# Side-chain replacements in a minibinder against UPF0102 protein H9943_09415

The target is UPF0102 protein H9943_09415 from Oscillospiraceae.

Target sequence: MDARTLGAYGESLAAAYYRKQGFEIITANYRTRMGEVDLIVSNGKLLIFVEVKARSRGALAPGRCAVTKSKQRRVIAAAKAYLASHPEWDCAMRFDVYEVTQRGMDYEEICIENAFMV

Starting binder: MPEKITREEIERFFEDAARVAAKSGGLPLMLRFRFADGREIEVRLSRDGKLRLLSNVEVDEEFAQELFERVKRRNQ

Folding the sequences together gives this model.
Amino acid sequence: MDARTLGAYGESLAAAYYRKQGFEIITANYRTRMGEVDLIVSNGKLLIFVEVKARSRGALAPGRCAVTKSKQRRVIAAAKAYLASHPEWDCAMRFDVYEVTQRGMDYEEICIENAFMV
Amino acid sequence: MPEKITREEIERFFEDAARVAAKSGGLPLMLRFRFADGREIEVRLSRDGKLRLLSNVEVDEEFAQELFERVKRRNQ
């Protein structure tokens, strides 16, 4: 599976995970000039901004579940832009990381809740 | 589709789960392995350290719990 297709599949797996947990997908691939976020989901009480990482087997070691400071800033910027344009959201928010790793024909998924903060 | 997750497969998955948990600093996490044959096993680690295991096939949960605790102690 090429990187573009794996990325799209990873987003679909993440979306399915949140739907099973009772969340709705508010939007996907939200982009602004200052940043982006892969998924925005909510259950009416909690708004979650999700960074989705997808990779093939052989991924390098450091920070497998970590998000770089630069990427954290971009996700936070996208979240701020979203909230500014959607003032109806008056609820708790959270930043999650969802990582998908392709291992041959098998897949490993990891979700870290509240992985970083503003 | 096989009707169970073998102990060998559990051993492989829980080593990965323990490594991720160690790197996450104890944050709540979910780890799921999807087999090409349609089997799935999901491990959830709550903030209090409790482990929950879900699968669409049979799993030796007692063995899985014991293994996770052993690996967790090793990575403290």

Every structure and outcome here is computed, and none comes from a binding measurement.

## Round 1

The binder receives L27->A, M30->I and R47->K. M30 nestles against target Y17, Y98 and C111, while L27 grazes target I112 through A115 and R47 grazes N114.

Together the replacements are predicted to diminish binding greatly, so the starting design stays. I30 keeps the backbone hydrogen bond to target C111 but packs only against Y17. A shorter, branched side chain may lack methionine's reach, though the other replacements could contribute.

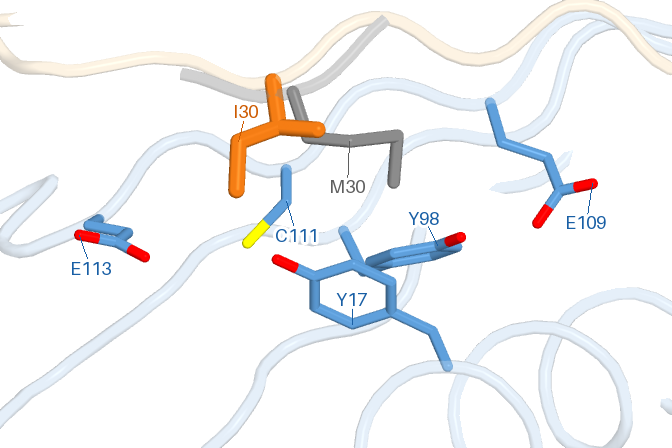
Binder M30->I beside target Y17, Y98 and C111, with the old side chain gray, the new one orange and target residues blue. Throughout, dashed lines are the polar contacts of just the one model drawn; some don't hold up in repeat predictions, and the text doesn't count them.

## Round 2

M30->V and R44->T alter two binder strands. M30 lies against target Y17, Y98 and C111, and R44 hydrogen-bonds to target Q21.

The predicted effect is strongly negative. The variant cannot be placed reliably, so its contacts are unknown. Shortening both side chains plausibly leaves this patch uncovered.

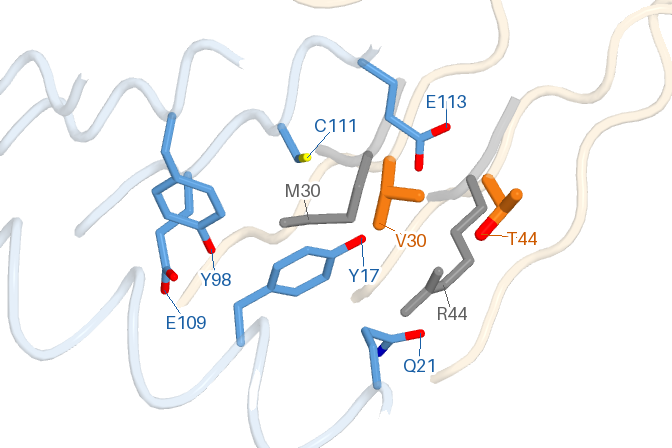
Binder M30->V and R44->T near target Y17, Q21, Y98 and C111.

## Round 3

Next come L27->W and R32->G. Binder L27 only skims the target, whereas R32 holds target E109 through packing, a salt bridge and a backbone hydrogen bond.

This is a far poorer predicted binder, with no dependable placement. Glycine cannot form the salt bridge and may loosen the strand, but the bulky tryptophan could also interfere.

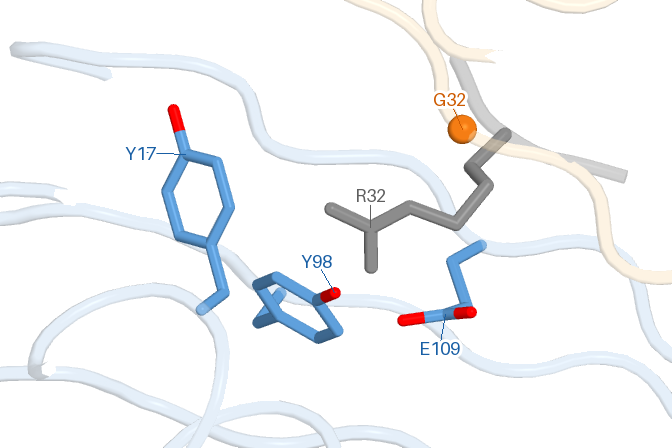
Binder R32->G, laid onto the earlier pose, with target Y17, Y98 and E109.

## Round 4

The binder takes L27->F, R34->K and A36->F. L27 lightly contacts the target, R34 rests against target Y107 and forms a salt bridge with E109, and A36 meets target M105 and D106.

The set is predicted to impair binding. F36 keeps alanine's contacts and F27 remains peripheral, but K34 retains only the backbone hydrogen bond to target Y107. Positive charge alone seems insufficient to reproduce arginine's contacts here.

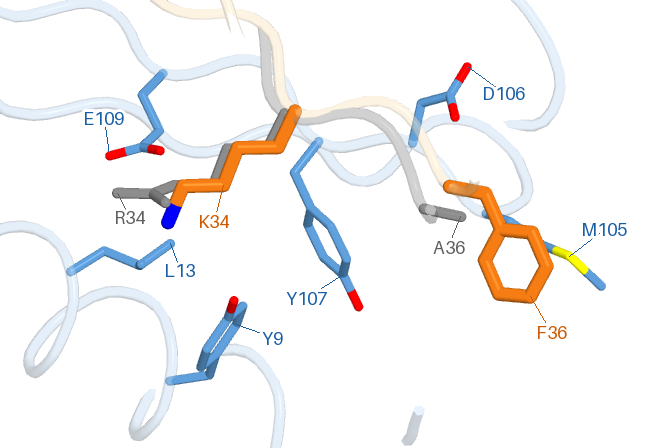
Binder R34->K and A36->F with target M105, D106, Y107 and E109.

## Round 5

This round combines M30->L, R34->F and R44->H. On the target, the methionine touches Y17, Y98 and C111, the first arginine Y107 and E109, and the second Q21.

Predicted binding is sharply diminished, and no trustworthy bound arrangement emerges. With several contact points altered at once, the loss cannot be assigned to any one.

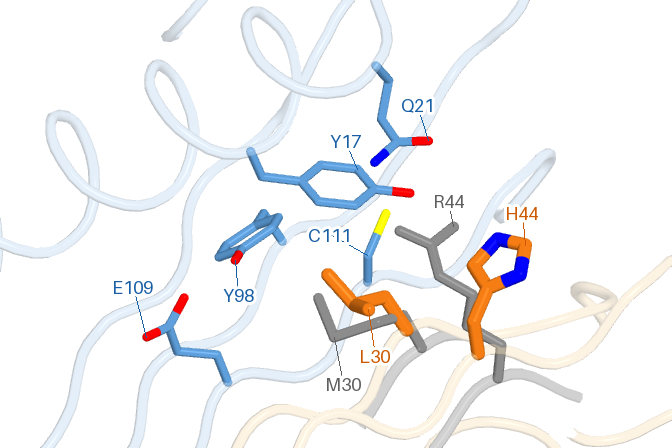
Binder M30->L and R44->H near target Y17, Q21 and Y98.

## Round 6

M30->Y and R44->I replace the binder's methionine at target Y17, Y98 and C111 and its hydrogen-bond partner for target Q21.

The result is a poorer predicted binder. Y30 keeps target Y17 and C111 but misses Y98, and I44 has no lasting contact. Binder R32 also loses its salt bridge to target E109. New bridges from binder R12 and D16 to target D106 and R103, respectively, apparently do not compensate.

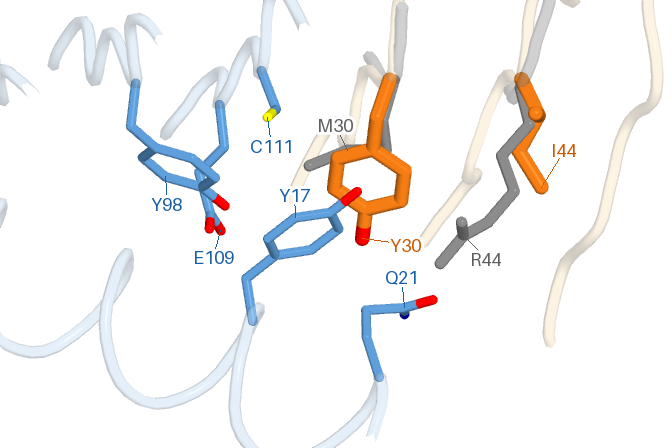
Binder M30->Y and R44->I with target Y17, Q21, Y98 and C111.

## Round 7

M30->V, L31->I and R32->K run along the binder's first strand. M30 contacts target Y17, Y98 and C111, L31 contacts target E108 and I110, and R32 pairs with target E109.

They are predicted to impair binding severely, despite added contacts from the first helix. V30 packs only against target Y17, and I31 only against I110. K32 loses the salt bridge and sits near the target's positive K20. Thinner packing and charge repulsion probably both contribute.

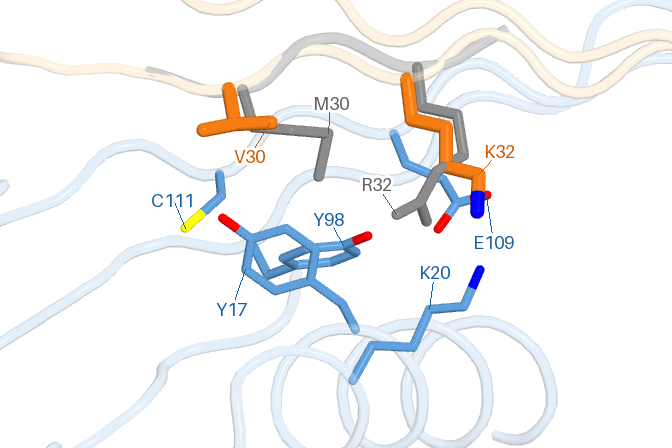
Binder M30->V and R32->K with target Y17, K20, Y98 and E109.

## Round 8

The replacements are R34->G and R44->K. Binder R34 engages target Y107 and E109, while R44 reaches target Q21.

The predicted effect is large and negative. K44 preserves its hydrogen bond, but G34 offers only the backbone bond to target Y107. That points toward the missing side chain at 34, without isolating it.

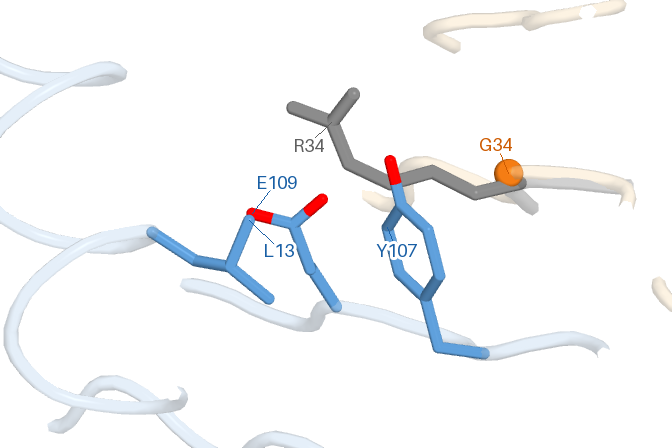
Binder R34->G beside target L13, Y107 and E109.

## Round 9

D16->L comes with L31->Q. D16, on the binder's first helix, sits near the similarly negative target E108, and L31 leans against target E108 and I110.

The pair makes a much poorer predicted binder whose position is uncertain. Any relief from removing the acid may be outweighed by putting a polar amide in a hydrophobic packing site.

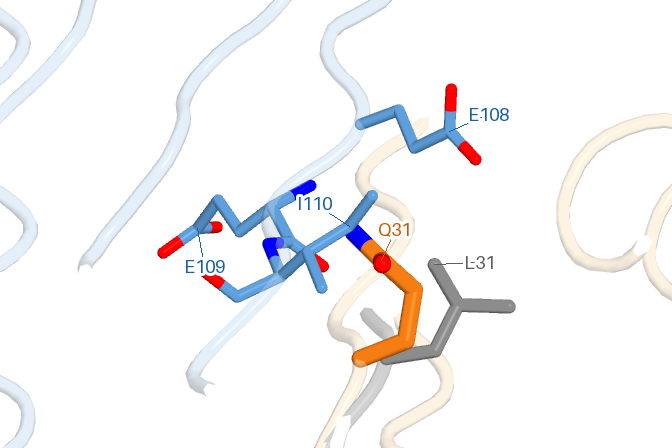
Binder L31->Q, laid onto the earlier pose, with target E108, E109 and I110.

## Round 10

L29->W and M30->E change neighbouring binder residues. L29 touches target I112, and M30 touches target Y17, Y98 and C111.

They are predicted to diminish binding greatly, leaving the starting sequence as the best design so far. No reliable complex emerges. Burying a carboxylate against this aromatic patch is probably costly, and tryptophan may add crowding.

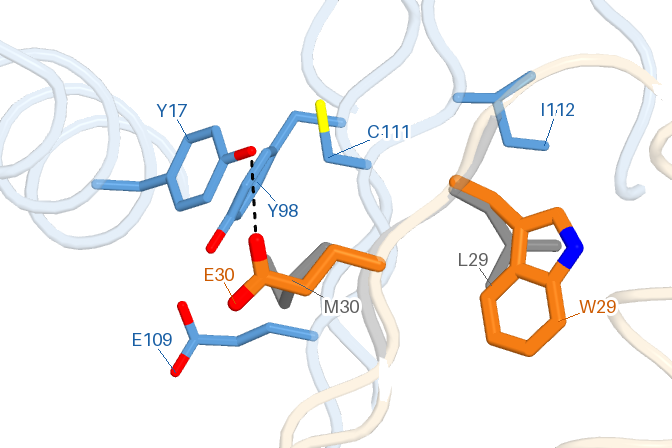
Binder M30->E and L29->W with target Y17, Y98, C111 and I112.

## Round 11

The binder's first helix receives D16->R and S24->N. D16 lies near the negative charge of target E108, and S24 has no consistent partner.

The pair is predicted to boost binding, and both replacements are carried forward. R16 lies against target E108 and forms a salt bridge with it, despite the positive target R103 nearby. N24 brushes target C65 and I112. Turning repulsion into attraction is a likely explanation, though N24 may share the credit.

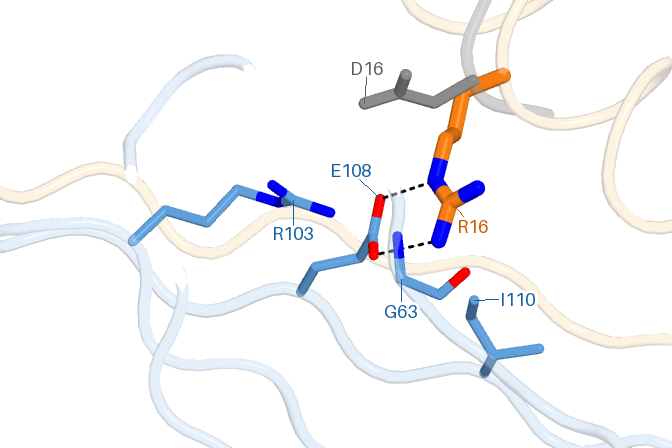
Binder D16->R with target R103, E108 and I110.

## Round 12

F35->Q and R44->S follow. In the best design so far, binder F35 grazes target D106. R44 rests on target Y17, hydrogen-bonds to Y17 and Q21, and forms a salt bridge with E113.

The predicted effect is negative. Q35 stays as marginal as F35, while S44 holds no persistent contact, presumably because serine is too short.

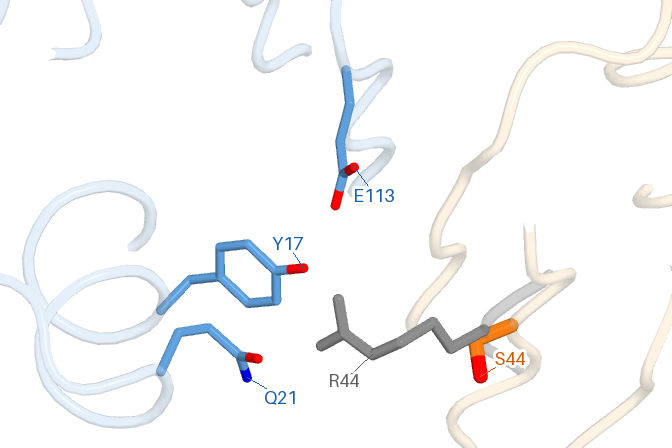
Binder R44->S with target Y17, Q21 and E113.

## Round 13

The binder takes R16->L, L31->K and R34->K. R16 pairs with target E108, L31 covers target E108 and I110, and R34 engages target Y107 and E109.

Predicted binding is heavily impaired, and the placement is unresolved. Leucine cannot keep the salt bridge, a charge may disturb packing at 31, and lysine at 34 already loses contacts in round 4.

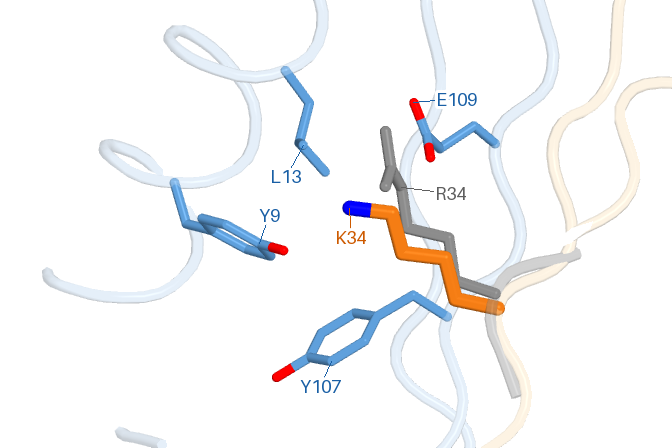
Binder R34->K, laid onto the earlier pose, with target Y107 and E109.

## Round 14

R16->E and L31->A replace the binder's salt-bridge partner for target E108 and the leucine against target E108 and I110.

This variant is a far poorer predicted binder. It docks differently, with E16 bridging to target R55, touching R64 and I110, and approaching the negative E99. A31 merely skims target C111 and I112. Charge reversal and lost bulk may together undermine the original arrangement.

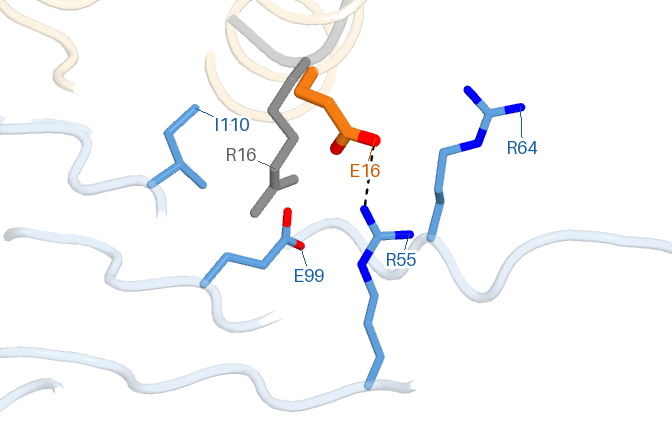
Binder R16->E, with the old binder laid onto the new pose, near target R55, R64, E99 and I110.

## Round 15

V20->F is paired with M30->H. Binder V20 sits against target I110, and M30 against target Y17, Y98 and C111.

The predicted effect is strongly negative. F20 adds contact with target I112, and binder E42 gains a salt bridge to target K20, but H30 packs only against Y17. The more polar, rigid ring seems a poor substitute for methionine.

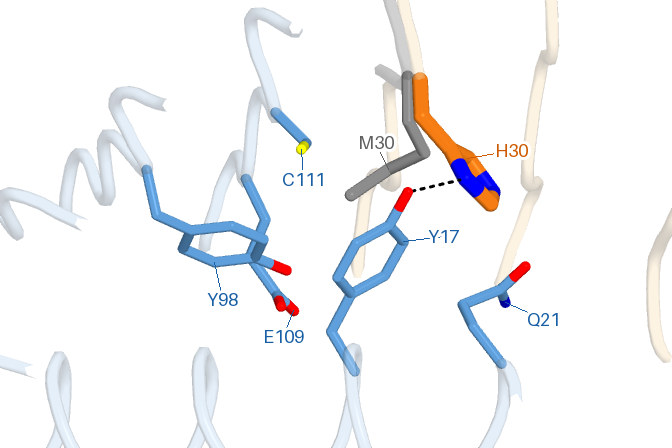
Binder M30->H with target Y17, Y98 and C111.

## Round 16

R16->K and R34->M exchange the binder arginines that pair with target E108 and E109, respectively. R34 also lies along target Y107.

The combination is predicted to diminish binding. K16 keeps its salt bridge, while M34 keeps target Y107 but loses E109. The missing charge pair at 34 is the likelier cause.

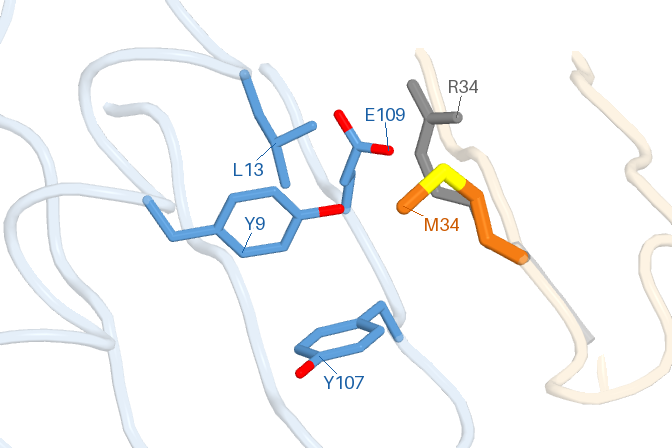
Binder R34->M with target Y107 and E109.

## Round 17

The replacements are R19->Q, V20->I and F33->L. Binder R19 brushes target P62, V20 touches target I110, and F33 rests against target E108.

This is a poorer predicted binder, so the round 11 design stays. I20 keeps its contact, Q19 has no stable partner, and L33 only grazes target D106 and Y107. Reduced packing at 33 may be responsible.

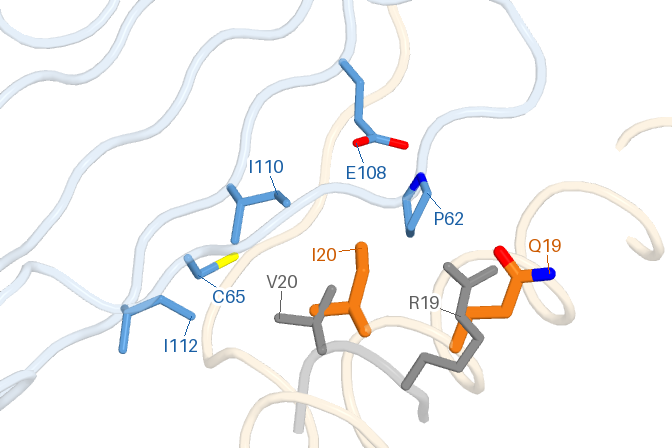
Binder V20->I and R19->Q near target P62, I110 and I112.

## Round 18

The binder receives V20->Q, L31->M and F33->H. V20 contacts target I110, F33 contacts target E108, and L31 touches both.

The set is predicted to improve binding and is carried forward whole. Q20 and M31 preserve the earlier packing, while H33 lies against target D106 and hydrogen-bonds to it. A polar ring may suit this acidic stretch better than phenylalanine, although its contribution is not isolated.

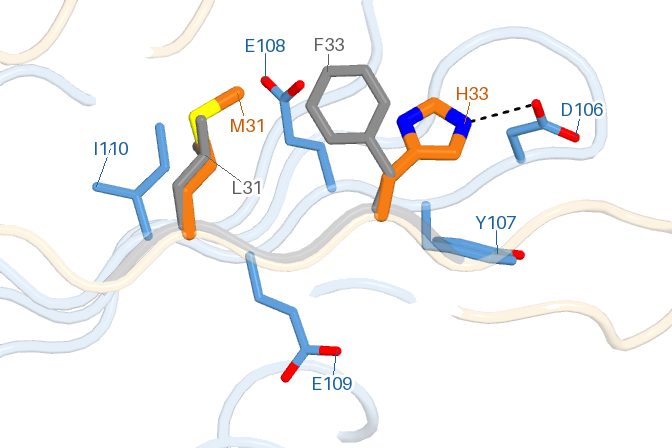
Binder F33->H and L31->M with target D106, E108 and I110.

## Round 19

L45->I lies in the binder's second strand and L67->V in its second helix. Neither leucine has a lasting target contact.

The predicted effect is positive, and both are kept. The new residues also lack steady target contacts, so direct interactions do not explain the gain. Elsewhere, binder L27 settles against target N114, P28 gains a backbone hydrogen bond with target E113, and H33 adds a hydrogen bond to target E108. A shift in the binder's internal packing is one possible cause.

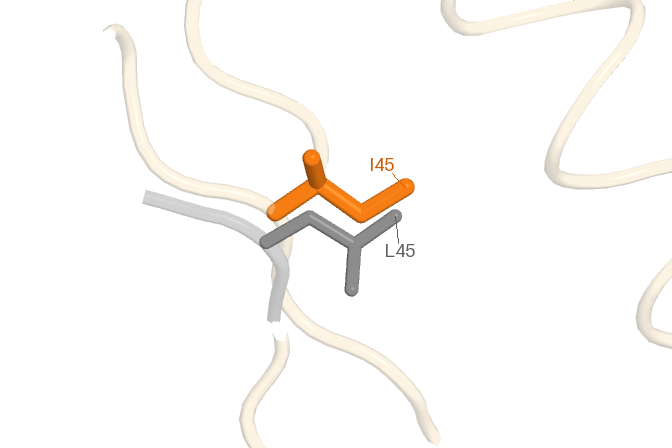
Binder L45->I, with no target residue close enough to be drawn.

## What this target wants

The round 19 design is the overall best and a far better predicted binder than the start. It carries D16->R, V20->Q, S24->N, L31->M, F33->H, L45->I and L67->V.

Final binder: MPEKITREEIERFFERAARQAAKNGGLPLMMRHRFADGREIEVRISRDGKLRLLSNVEVDEEFAQEVFERVKRRNQ

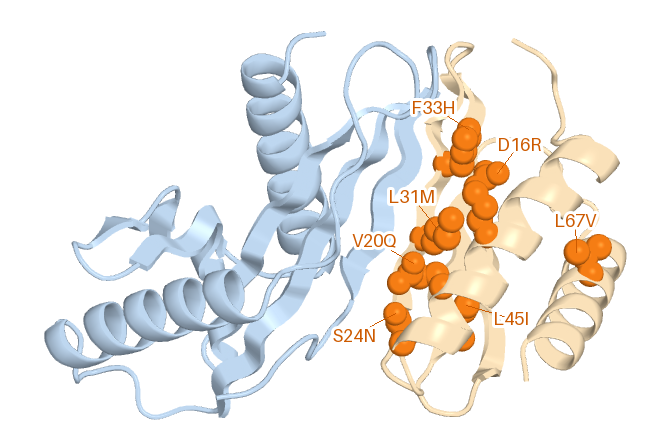
The final complex, with the target pale blue, the binder pale orange and side chains that differ from the start as orange spheres.

The predictions favor a binder strand paired with the target's strand, with backbone hydrogen bonds from binder P28, M30, R32, R34 and A36 to target E113, C111, E109, Y107 and D106, respectively. They favor flexible, hydrophobic methionine at binder position 30, the only residue tried there that is modelled against target Y17, Y98 and C111 together. Leucine or methionine suits position 31, over target E108 and I110.

Around this centre, the predictions favor binder arginines at 32 and 34 for target E109, a positive residue at 16 for target E108, histidine at 33 for target D106 and E108, and a long hydrogen-bond donor at 44 for target Q21. Binder Q20 and N24 add packing against target I110 and I112.

The predictions disfavor replacing binder M30, giving up the arginines at 32, 34 or 44, placing an acid at 16, or making 31 small, polar or beta-branched. Every round combines replacements, so these preferences for individual positions remain inferences.